# A minibinder against a MarR regulator

The target is a MarR family transcriptional regulator from Bacillota.

Target sequence: MQYYGHKISKTARVFSKKLNNVLSPMGLYSSQWGILMCLHYRSTLTQVQISNYLDVEAPTITRTLTRLEEMGWVIRAEGEDKRERYVSLSPQAQAKFPEWLDAAIQLEKAALRDIPEEDLATFNRILQKMNDNLNNLQLAESESEQDSAIS

Starting binder: RLSREEARELRREVLRVARREGFGEAARLLERFRDRLPPEVVFEFFRGLAERYARGEAPRTNTAYGSLAFHLNALIDRHGFDASPALELLRAR

Co-folded model of the target and the binder:
């Protein structure tokens, strides 16, 4: 019996361990990298936007952002509503980002070595379909109980 | 929401920025207007940038690759577009 959810989780942990090995000399962990990427490519985001993009629980995002702020990699600013705290990369983080990105891309290239492009394209479509199936289950349950016209 | 004429002007400016500043800055400009465009149009713009990247219309830096890959994957996650062809273009050569 093949447990595909288990296979995905195991590979994700292997990837995270290797990413930690590559990023730790630069003072980062894999758990922080996703947030730094979001802030680099989307500039300024709220914590809710970061949580939604990464599909990570809000308390985890808050703890990670607090650590990144302590390290000097992110800056927080309040909007008019305290719940609309905005986060951006510090100038120091912006200057370091290319180095972090190069390391992350090098790892990805190593992980994908000798995999044909056709297989990668199929893999991408499979992951998208699996995510759609899982998200439709949650959305369908919510919409059918409260409002089927939400989207 | 942008009119058809405004969207065409934005496309021209995005392409100009890509040539002068690079694909990363072009993507950043487009991101600022994302919510004022239909998601299908945003996807079409990013696909067009990926095609130009693949043709070598500017240097294939990790910064350009990372920016285009990030935004294409975000469109997959948010709207379910099939960005596999565009992502393949980024990995070509």
């Amino acid at each position: 019996m093949q447990y595909y959810g288990h296979k995905i989780s195991k590979t994700a942990r292997v990837f995270s361990k290797k990413l930690n090995n590559v990023l730790s000399p630069m003072g980062l962990y894999s758990s922080q990298w996703g947030i730094l990427m979001c802030l680099h490519y989307r500039s300024t985001l709220t914590q809710v936007q970061i949580s939604n993009y990464l599909d990570v629980e809000a308390p985890t995002i808050t703890r990670t952002l607090t650590r990144l702020e302590e390290m000097g990699w992110v800056i927080r600013a309040e909007g008019e509503d305290k719940r609309e705290r905005y986060v951006s990369l510090s100038p120091q983080a912006q200057a370091k980002f290319p180095e972090w990105l190069d390391a992350a891309i090098q790892l990805e290239k190593a992980a994908l070595r000798d995999i044909p492009e056709e297989d990668l394209a199929t893999f991408n479509r499979i992951l998208q379909k699996m995510n759609d199936n899982l998200n439709n289950l949650q959305l369908a349950e919510s919409e059918s109980e409260q409002d089927s016209a939400i989207s | 929401r942008l009119s058809r004429e405004e969207a065409r002007e934005l496309r021209r400016e995005v392409l100009r920025v890509a040539r002068r500043e690079g694909f990363g800055e072009a993507a950043r400009l487009l991101e600022r207007f994302r919510d004022r465009l239909p998601p299908e149009v945003v996807f079409e713009f990013f696909r067009g940038l990926a095609e130009r990247y693949a043709r070598g219309e500017a240097p294939r830096t990790n910064t350009a690759y990372g920016s285009l890959a990030f935004h294409l994957n975000a469109l997959i996650d948010r709207h379910g577009f099939d960005a596999s062809p565009a992502l393949e273009l980024l990995r070509a050569r």

All structures here are computed, and every effect on binding is an estimate that no experiment has tested.

## Helix 4 and the loop that follows

Does mutating the binder's Phe70 to Ser and Phe81 to Gly hurt its binding? Yes, predicted binding is far worse than for the starting design, which remains our reference, the design we build on and compare against.

Phe70, on helix 4, lies against the target's Cys38, Tyr41, Arg42 and Tyr53, while the backbone of loop residue Phe81 hydrogen-bonds to target Gln128. The mutant cannot be placed reliably on the target. Serine offers little nonpolar surface and glycine may loosen the loop, so either could be responsible.

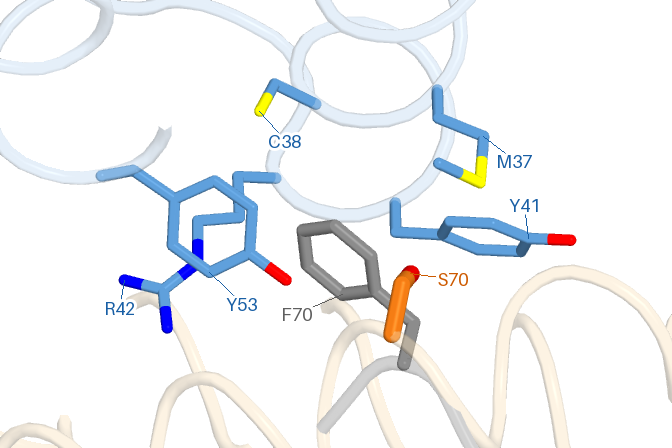
Phe70 to Ser, overlaid on the reference pose, with the old side chain gray, the new one orange and target residues, including Tyr41 and Tyr53, blue. Throughout, dashed lines are the polar contacts of just the one model drawn; only those that persist from model to model count as bonds in the text.

How does Glu31 to Gln, together with Phe70 to Ile, change affinity for the target? The prediction is a steep fall.

Binder Glu31, on helix 2, forms a salt bridge with target Arg42, which neutral glutamine cannot do. Isoleucine keeps position 70 hydrophobic but replaces a flat ring with a branched chain. No dependable complex emerges, so these are only possible causes.

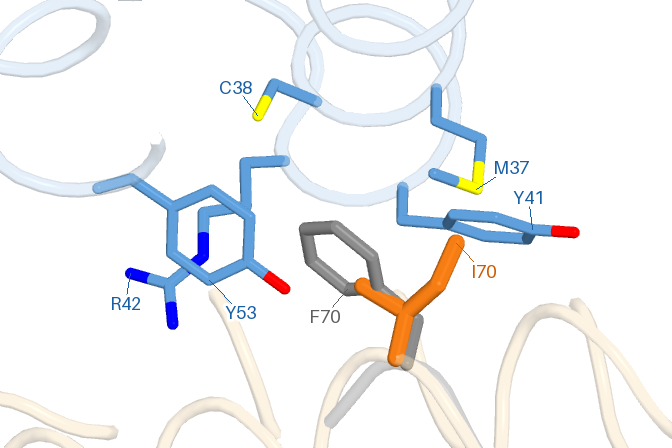
Phe70 to Ile, overlaid on the reference pose, beside target Tyr41, Arg42 and Tyr53.

How would you characterise the impact of Ile76 to Gln and Glu88 to Arg on the bound state? It is greatly stabilised in the model, and this mutant becomes the reference.

On helix 4, Gln76 keeps isoleucine's contact with target Gln128 and adds a hydrogen bond to Asn124. On helix 5, Glu88 rested on target Ala121, whereas Arg88 lies against Glu117. Nearby, binder Asp82 gains a salt bridge to target Arg125, and binder Ser84 a hydrogen bond to Asn124. An amide plausibly suits this polar patch, as a positive charge suits Glu117, but we cannot divide the credit.

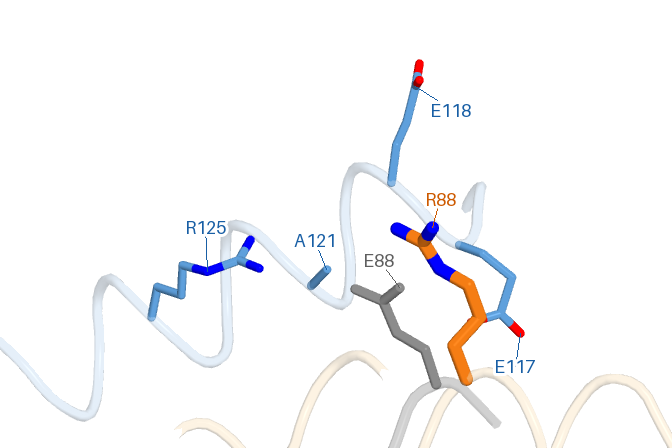
Glu88 to Arg, near target Glu117 and Ala121.

True or false: Phe70 to Lys with Gly80 to Ser would cost the binder some of its binding. True, a large loss is predicted.

In the reference, Phe70 touches target Met37, Tyr41, Arg42 and Tyr53, and the backbone of loop residue Gly80 bonds to target Gln128. The mutant has no convincing bound arrangement. Lysine would bring positive charge close to Arg42, and serine may resist a loop shape that glycine allows.

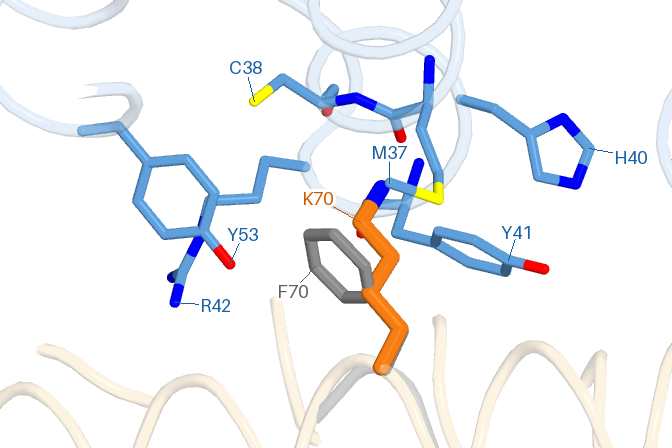
Phe70 to Lys, overlaid on the reference pose, among target Met37, Tyr41, Arg42 and Tyr53.

## The first turns of helices 4 and 5

If a mutant with Ser67 to Phe and Ser84 to Asp were made, would it lose grip on the target? Yes, its grip is expected to loosen greatly.

On helix 4, Phe67 reaches target His40 as well as the Tyr41 that serine touched. On helix 5, however, Asp84 gives up serine's packing against target Ala121 and its bond to Asn124, and binder Asp82 and Arg88 lose their partners too. Disruption around helix 5 may outweigh the added contact, though the bulky ring could also be at fault.

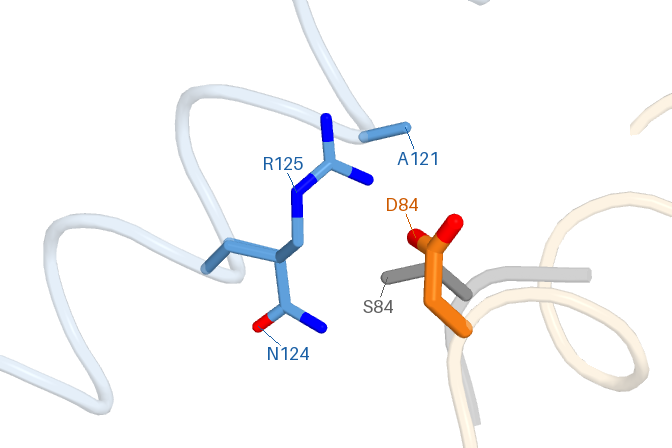
Ser84 to Asp, facing target Ala121, Asn124 and Arg125.

Does Thr63 to Gln, paired with Ser84 to Thr, hurt binding? No, it is predicted to help, and both mutations enter the reference.

Thr63, early in helix 4, only grazed target Leu101, while the longer glutamine settles against Pro98. Thr84 preserves serine's contact with target Ala121 and its bond to Asn124, and also meets Arg125. Keeping the hydroxyl while adding a methyl group seems a good fit, although either mutation could supply the gain.

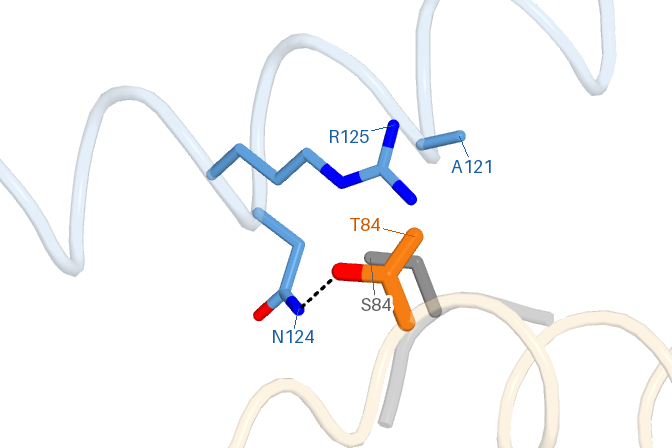
Ser84 to Thr, with target Ala121, Asn124 and Arg125.

How do Glu31 to Asp and Asn62 to Arg change affinity? They probably lower it sharply, according to the model.

Asp31 stays against target Arg42 and makes a salt bridge that Glu31 lacks in this reference. On helix 4, Arg62 turns asparagine's hydrogen bond with target Asp102 into a salt bridge and still touches Ile105. Meanwhile binder Tyr65 leaves target Ile105, and binder Arg91 leaves target Leu120. Exposed charge pairs compete with water and may not repay that packing, but the contacts hardly explain so large a drop.

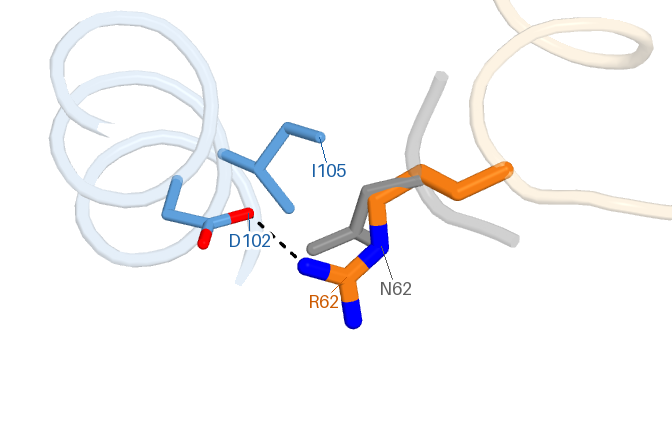
Asn62 to Arg, beside target Asp102 and Ile105.

## Helix 2, mid-helix 4 and helix 5

What is the impact of Arg28 to Gly and Phe70 to Val on the bound state? It is strongly destabilised in the prediction.

Arg28, on helix 2, hydrogen-bonds to the backbone of target His40, and glycine has no side chain to reach it. Valine is probably too short to span the patch that Phe70 covers. The mutant's position on the target is too uncertain to read new contacts.

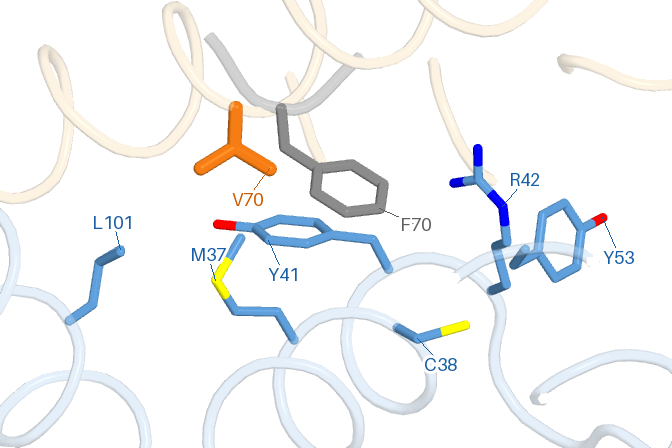
Phe70 to Val, with target Met37, Tyr41, Tyr53 and Leu101.

True or false: Pro85 to Arg with Arg91 to Lys would cost some binding. True, computed binding falls a long way.

Both sit on helix 5. Pro85 brushes target Arg125, whereas Arg85 finds no lasting partner. Lys91 keeps arginine's contact with target Leu120 but loses the packing and salt bridge with Glu117. It is tempting to blame that bridge, yet nothing isolates it, and proline may matter by shaping the start of the helix.

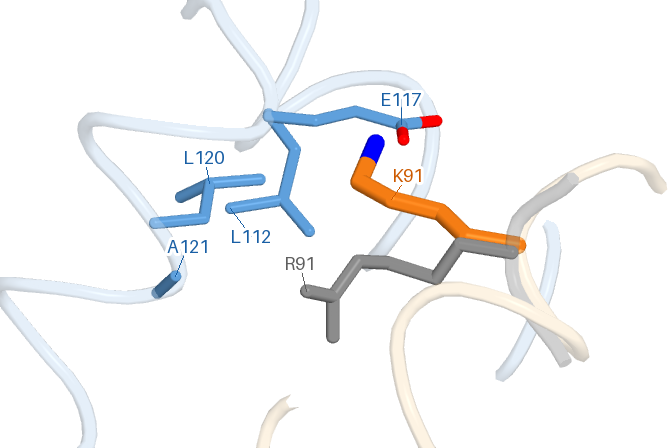
Arg91 to Lys, near target Glu117 and Leu120.

Would a mutant carrying Glu31 to Arg and Leu87 to Ile lose grip? Yes, the modelled grip is far looser.

Glu31 lies against target Arg42, and Leu87, on helix 5, only skims target Asn124. No trustworthy complex is found for the mutant. Repulsion between two arginines is a reasonable guess, though isoleucine could also disturb the binder's own packing.

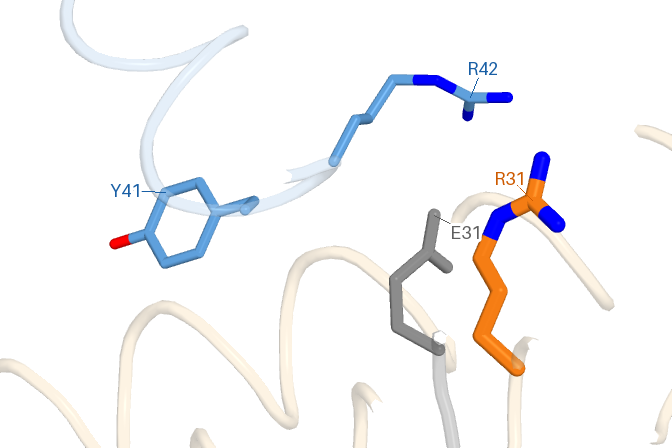
Glu31 to Arg, beside target Tyr41 and Arg42.

Does combining Phe70 to Leu with Thr84 to Met hurt binding? Yes, the predicted damage is severe.

Leucine is hydrophobic but lacks the aromatic face that Phe70 offers to target Tyr41 and Tyr53. Methionine lacks the hydroxyl that lets Thr84 bond to target Asn124. Two separate patches may therefore suffer together, though the model gives no clear placement in which to check.

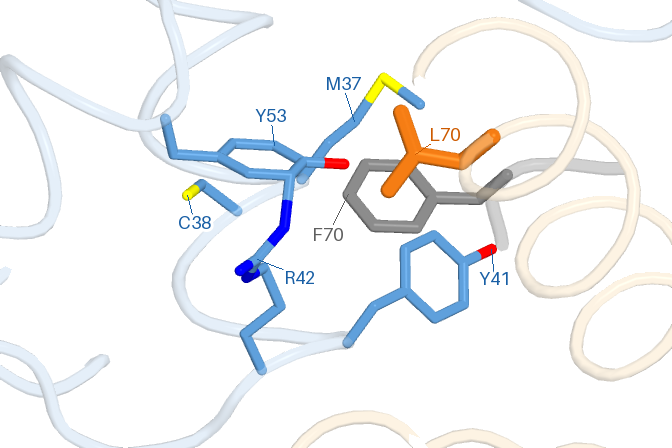
Phe70 to Leu, among target Cys38, Tyr41 and Tyr53.

How does affinity respond to Arg34 to Ala with Phe70 to Val? It is expected to drop steeply.

Binder Arg34, on helix 2, sits near the similarly charged target Arg42, so alanine might relieve some repulsion. Even so, the mutant finds no reliable binding position. Both mutants containing Val70 fare this way, which points toward the missing ring without proving it.

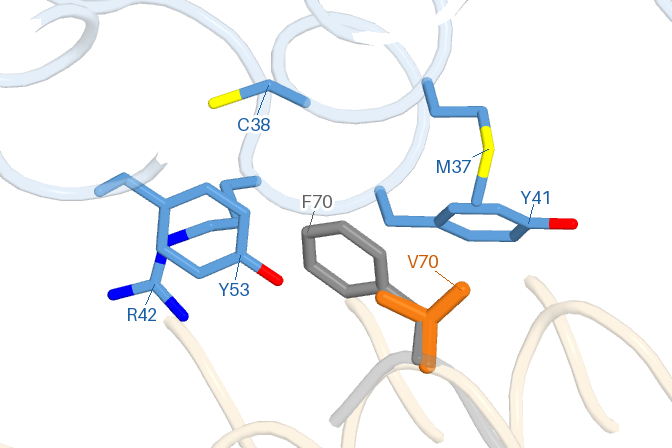
Phe70 to Val, facing target Tyr41, Arg42 and Tyr53.

How would you describe the bound state after His71 to Ser and Leu87 to Val? It is destabilised in the model, so the reference stands.

His71, on helix 4, leans on target Tyr41, and Leu87 lightly touches target Asn124. Neither smaller replacement holds a contact. Binder Arg28 and Gln63 gain contacts around target His40, but binder Tyr65 leaves Ile105, and the loop loses both backbone bonds to target Gln128. The binder may be shifting toward one patch at the expense of others.

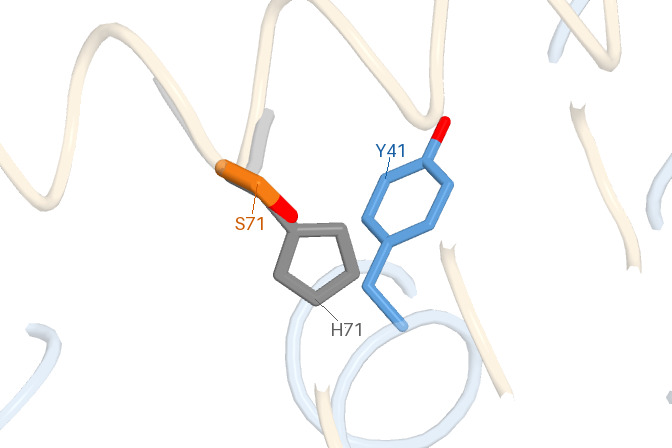
His71 to Ser, next to target Tyr41.

## Around the target's His40, Tyr53 and Arg125

True or false: Gly24 to Glu with Ser67 to Ala would cost some binding. False; the binder is predicted to gain binding, and this mutant is the new reference.

Gly24, on helix 2, had no stable contact, whereas Glu24 hydrogen-bonds to target His40. Ala67 rests on target Tyr41 as serine did, and binder Arg78 now meets target Ser151. The new bond may help, as may alanine's preference for helices and its nonpolar surface beside a ring.

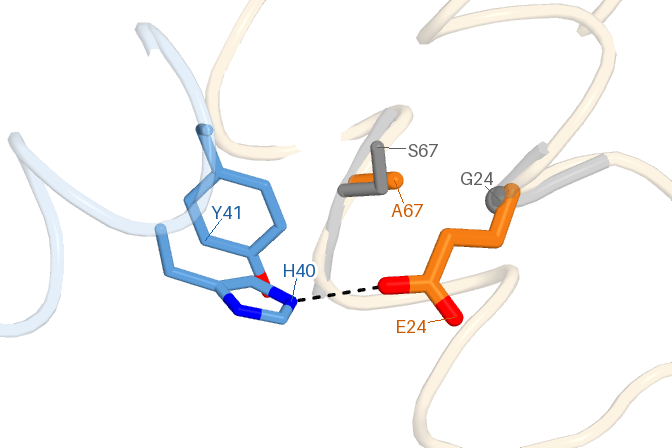
Ser67 to Ala and Gly24 to Glu, with target His40 and Tyr41.

If we made Asn73 to Thr and Asp82 to Met, would the binder lose grip? Yes, a much weaker hold is predicted.

On helix 4, Thr73 loses asparagine's faint contact with target Asn124. In the loop, Met82 trades aspartate's salt bridge with target Arg125 for a glancing touch on Gln128. Binder Phe81 also loses its backbone bond, and Arg78 its contact. The loop probably benefits from an acid facing Arg125, though Thr73 may share the blame.

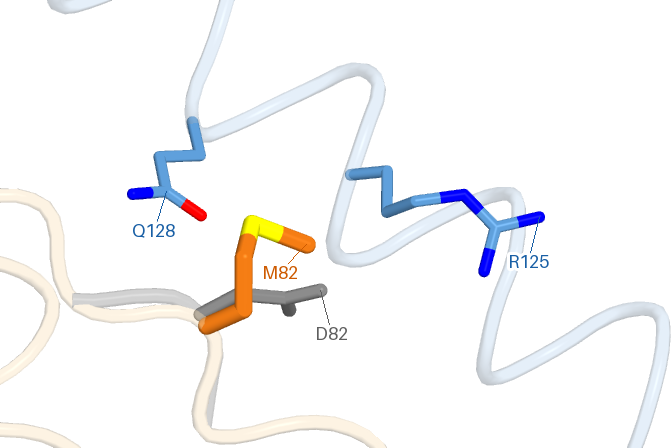
Asp82 to Met, near target Arg125 and Gln128.

Do Arg78 to His and Arg91 to Ala hurt binding? No, predicted binding is essentially unchanged, and the reference keeps both arginines.

At the end of helix 4, Arg78 touched target Ser151, while His78 lies against Tyr53 and bonds to its backbone. Ala91 gives up the salt bridge with target Glu117 and the packing against Leu120. A gain may offset a loss, or Arg91 may matter less than its contacts suggest.

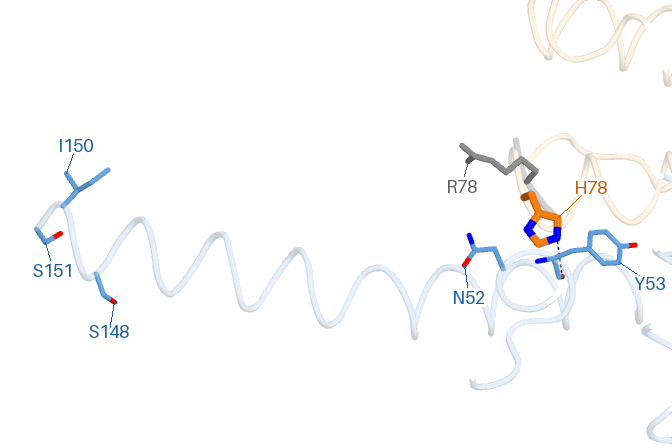
Arg78 to His, with target Tyr53 and Ser151.

What do Glu24 to Lys and Asn62 to Tyr do to affinity? They are predicted to lower it greatly.

Lys24 touches target His40 but no longer hydrogen-bonds to it. Tyr62 loses asparagine's bond to target Asp102, although it lies against Asp102 and Ile105 and bonds to Gln106 and Lys109. Elsewhere, binder His71 gains a bond to the backbone of target Tyr41, and binder Arg78 leaves Ser151. The original bonds may be worth more than their replacements, or position 62 may tolerate bulk poorly, which would also fit Arg62.

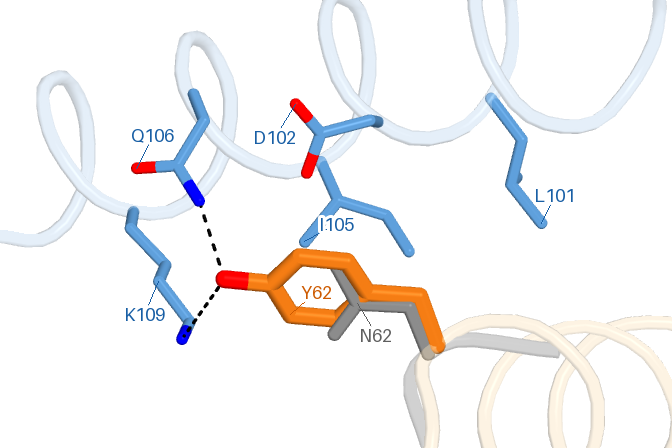
Asn62 to Tyr, among target Asp102, Ile105, Gln106 and Lys109.

How would you characterise the effect of Glu24 to Gln and Arg34 to Lys on the bound state? Its modelled stability is about the same, and neither mutation is kept.

Gln24 preserves the hydrogen bond to target His40, suggesting that this bond matters more than a negative charge. Lys34, like arginine, leaves a positive charge near target Arg42. Binder Arg78 parts from target Ser151 at no evident cost.

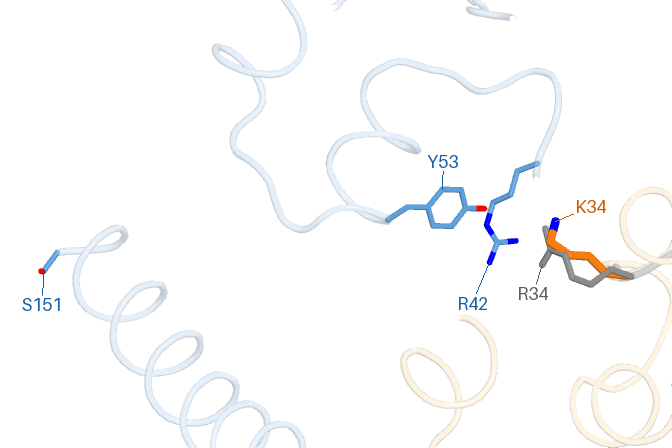
Arg34 to Lys, near target Arg42 and Tyr53.

## The whole interface

The best design carries Gly24 to Glu, Thr63 to Gln, Ser67 to Ala, Ile76 to Gln, Ser84 to Thr and Glu88 to Arg. Its predicted binding is far better than the starting design's, and its interface is modelled with confidence.

Its sequence: RLSREEARELRREVLRVARREGFEEAARLLERFRDRLPPEVVFEFFRGLAERYARGEAPRTNQAYGALAFHLNALQDRHGFDATPALRLLRAR

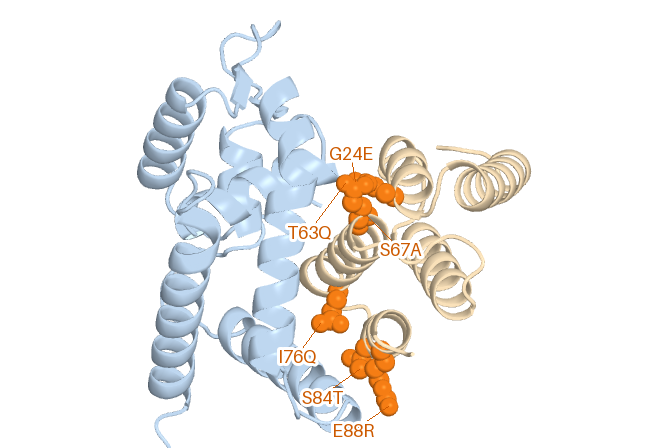
The final complex, with the target pale blue, the binder pale orange and side chains that differ from the start as orange spheres.

What does this target want from a binder? The predictions favor phenylalanine at binder position 70, covering target Met37, Cys38, Tyr41, Arg42 and Tyr53. Every mutant replacing it fares far worse, though each carries a second mutation. Around it, they favor a small residue at 67 and histidine at 71 against target Tyr41, glutamate at 31 facing Arg42, and glutamate or glutamine at 24 bonding to His40. Early in helix 4, they favor a compact asparagine at 62 for target Asp102 and glutamine at 63 for Pro98.

Along the target helix from Glu117 to Gln128, the preferred binder residues are polar: Gln76 and Thr84 for target Asn124, Asp82 for Arg125, and arginine rather than glutamate at 88. The loop backbone at 80 and 81 holds target Gln128, while positions 78 and 91 allow some change when altered together.

The predictions argue against losing the ring at 70, placing bulk at 62 or 67, putting positive charge at 31, or removing the acid at 82, the hydroxyl at 84 or the proline at 85. Because the mutations come in pairs, each of these preferences remains an inference.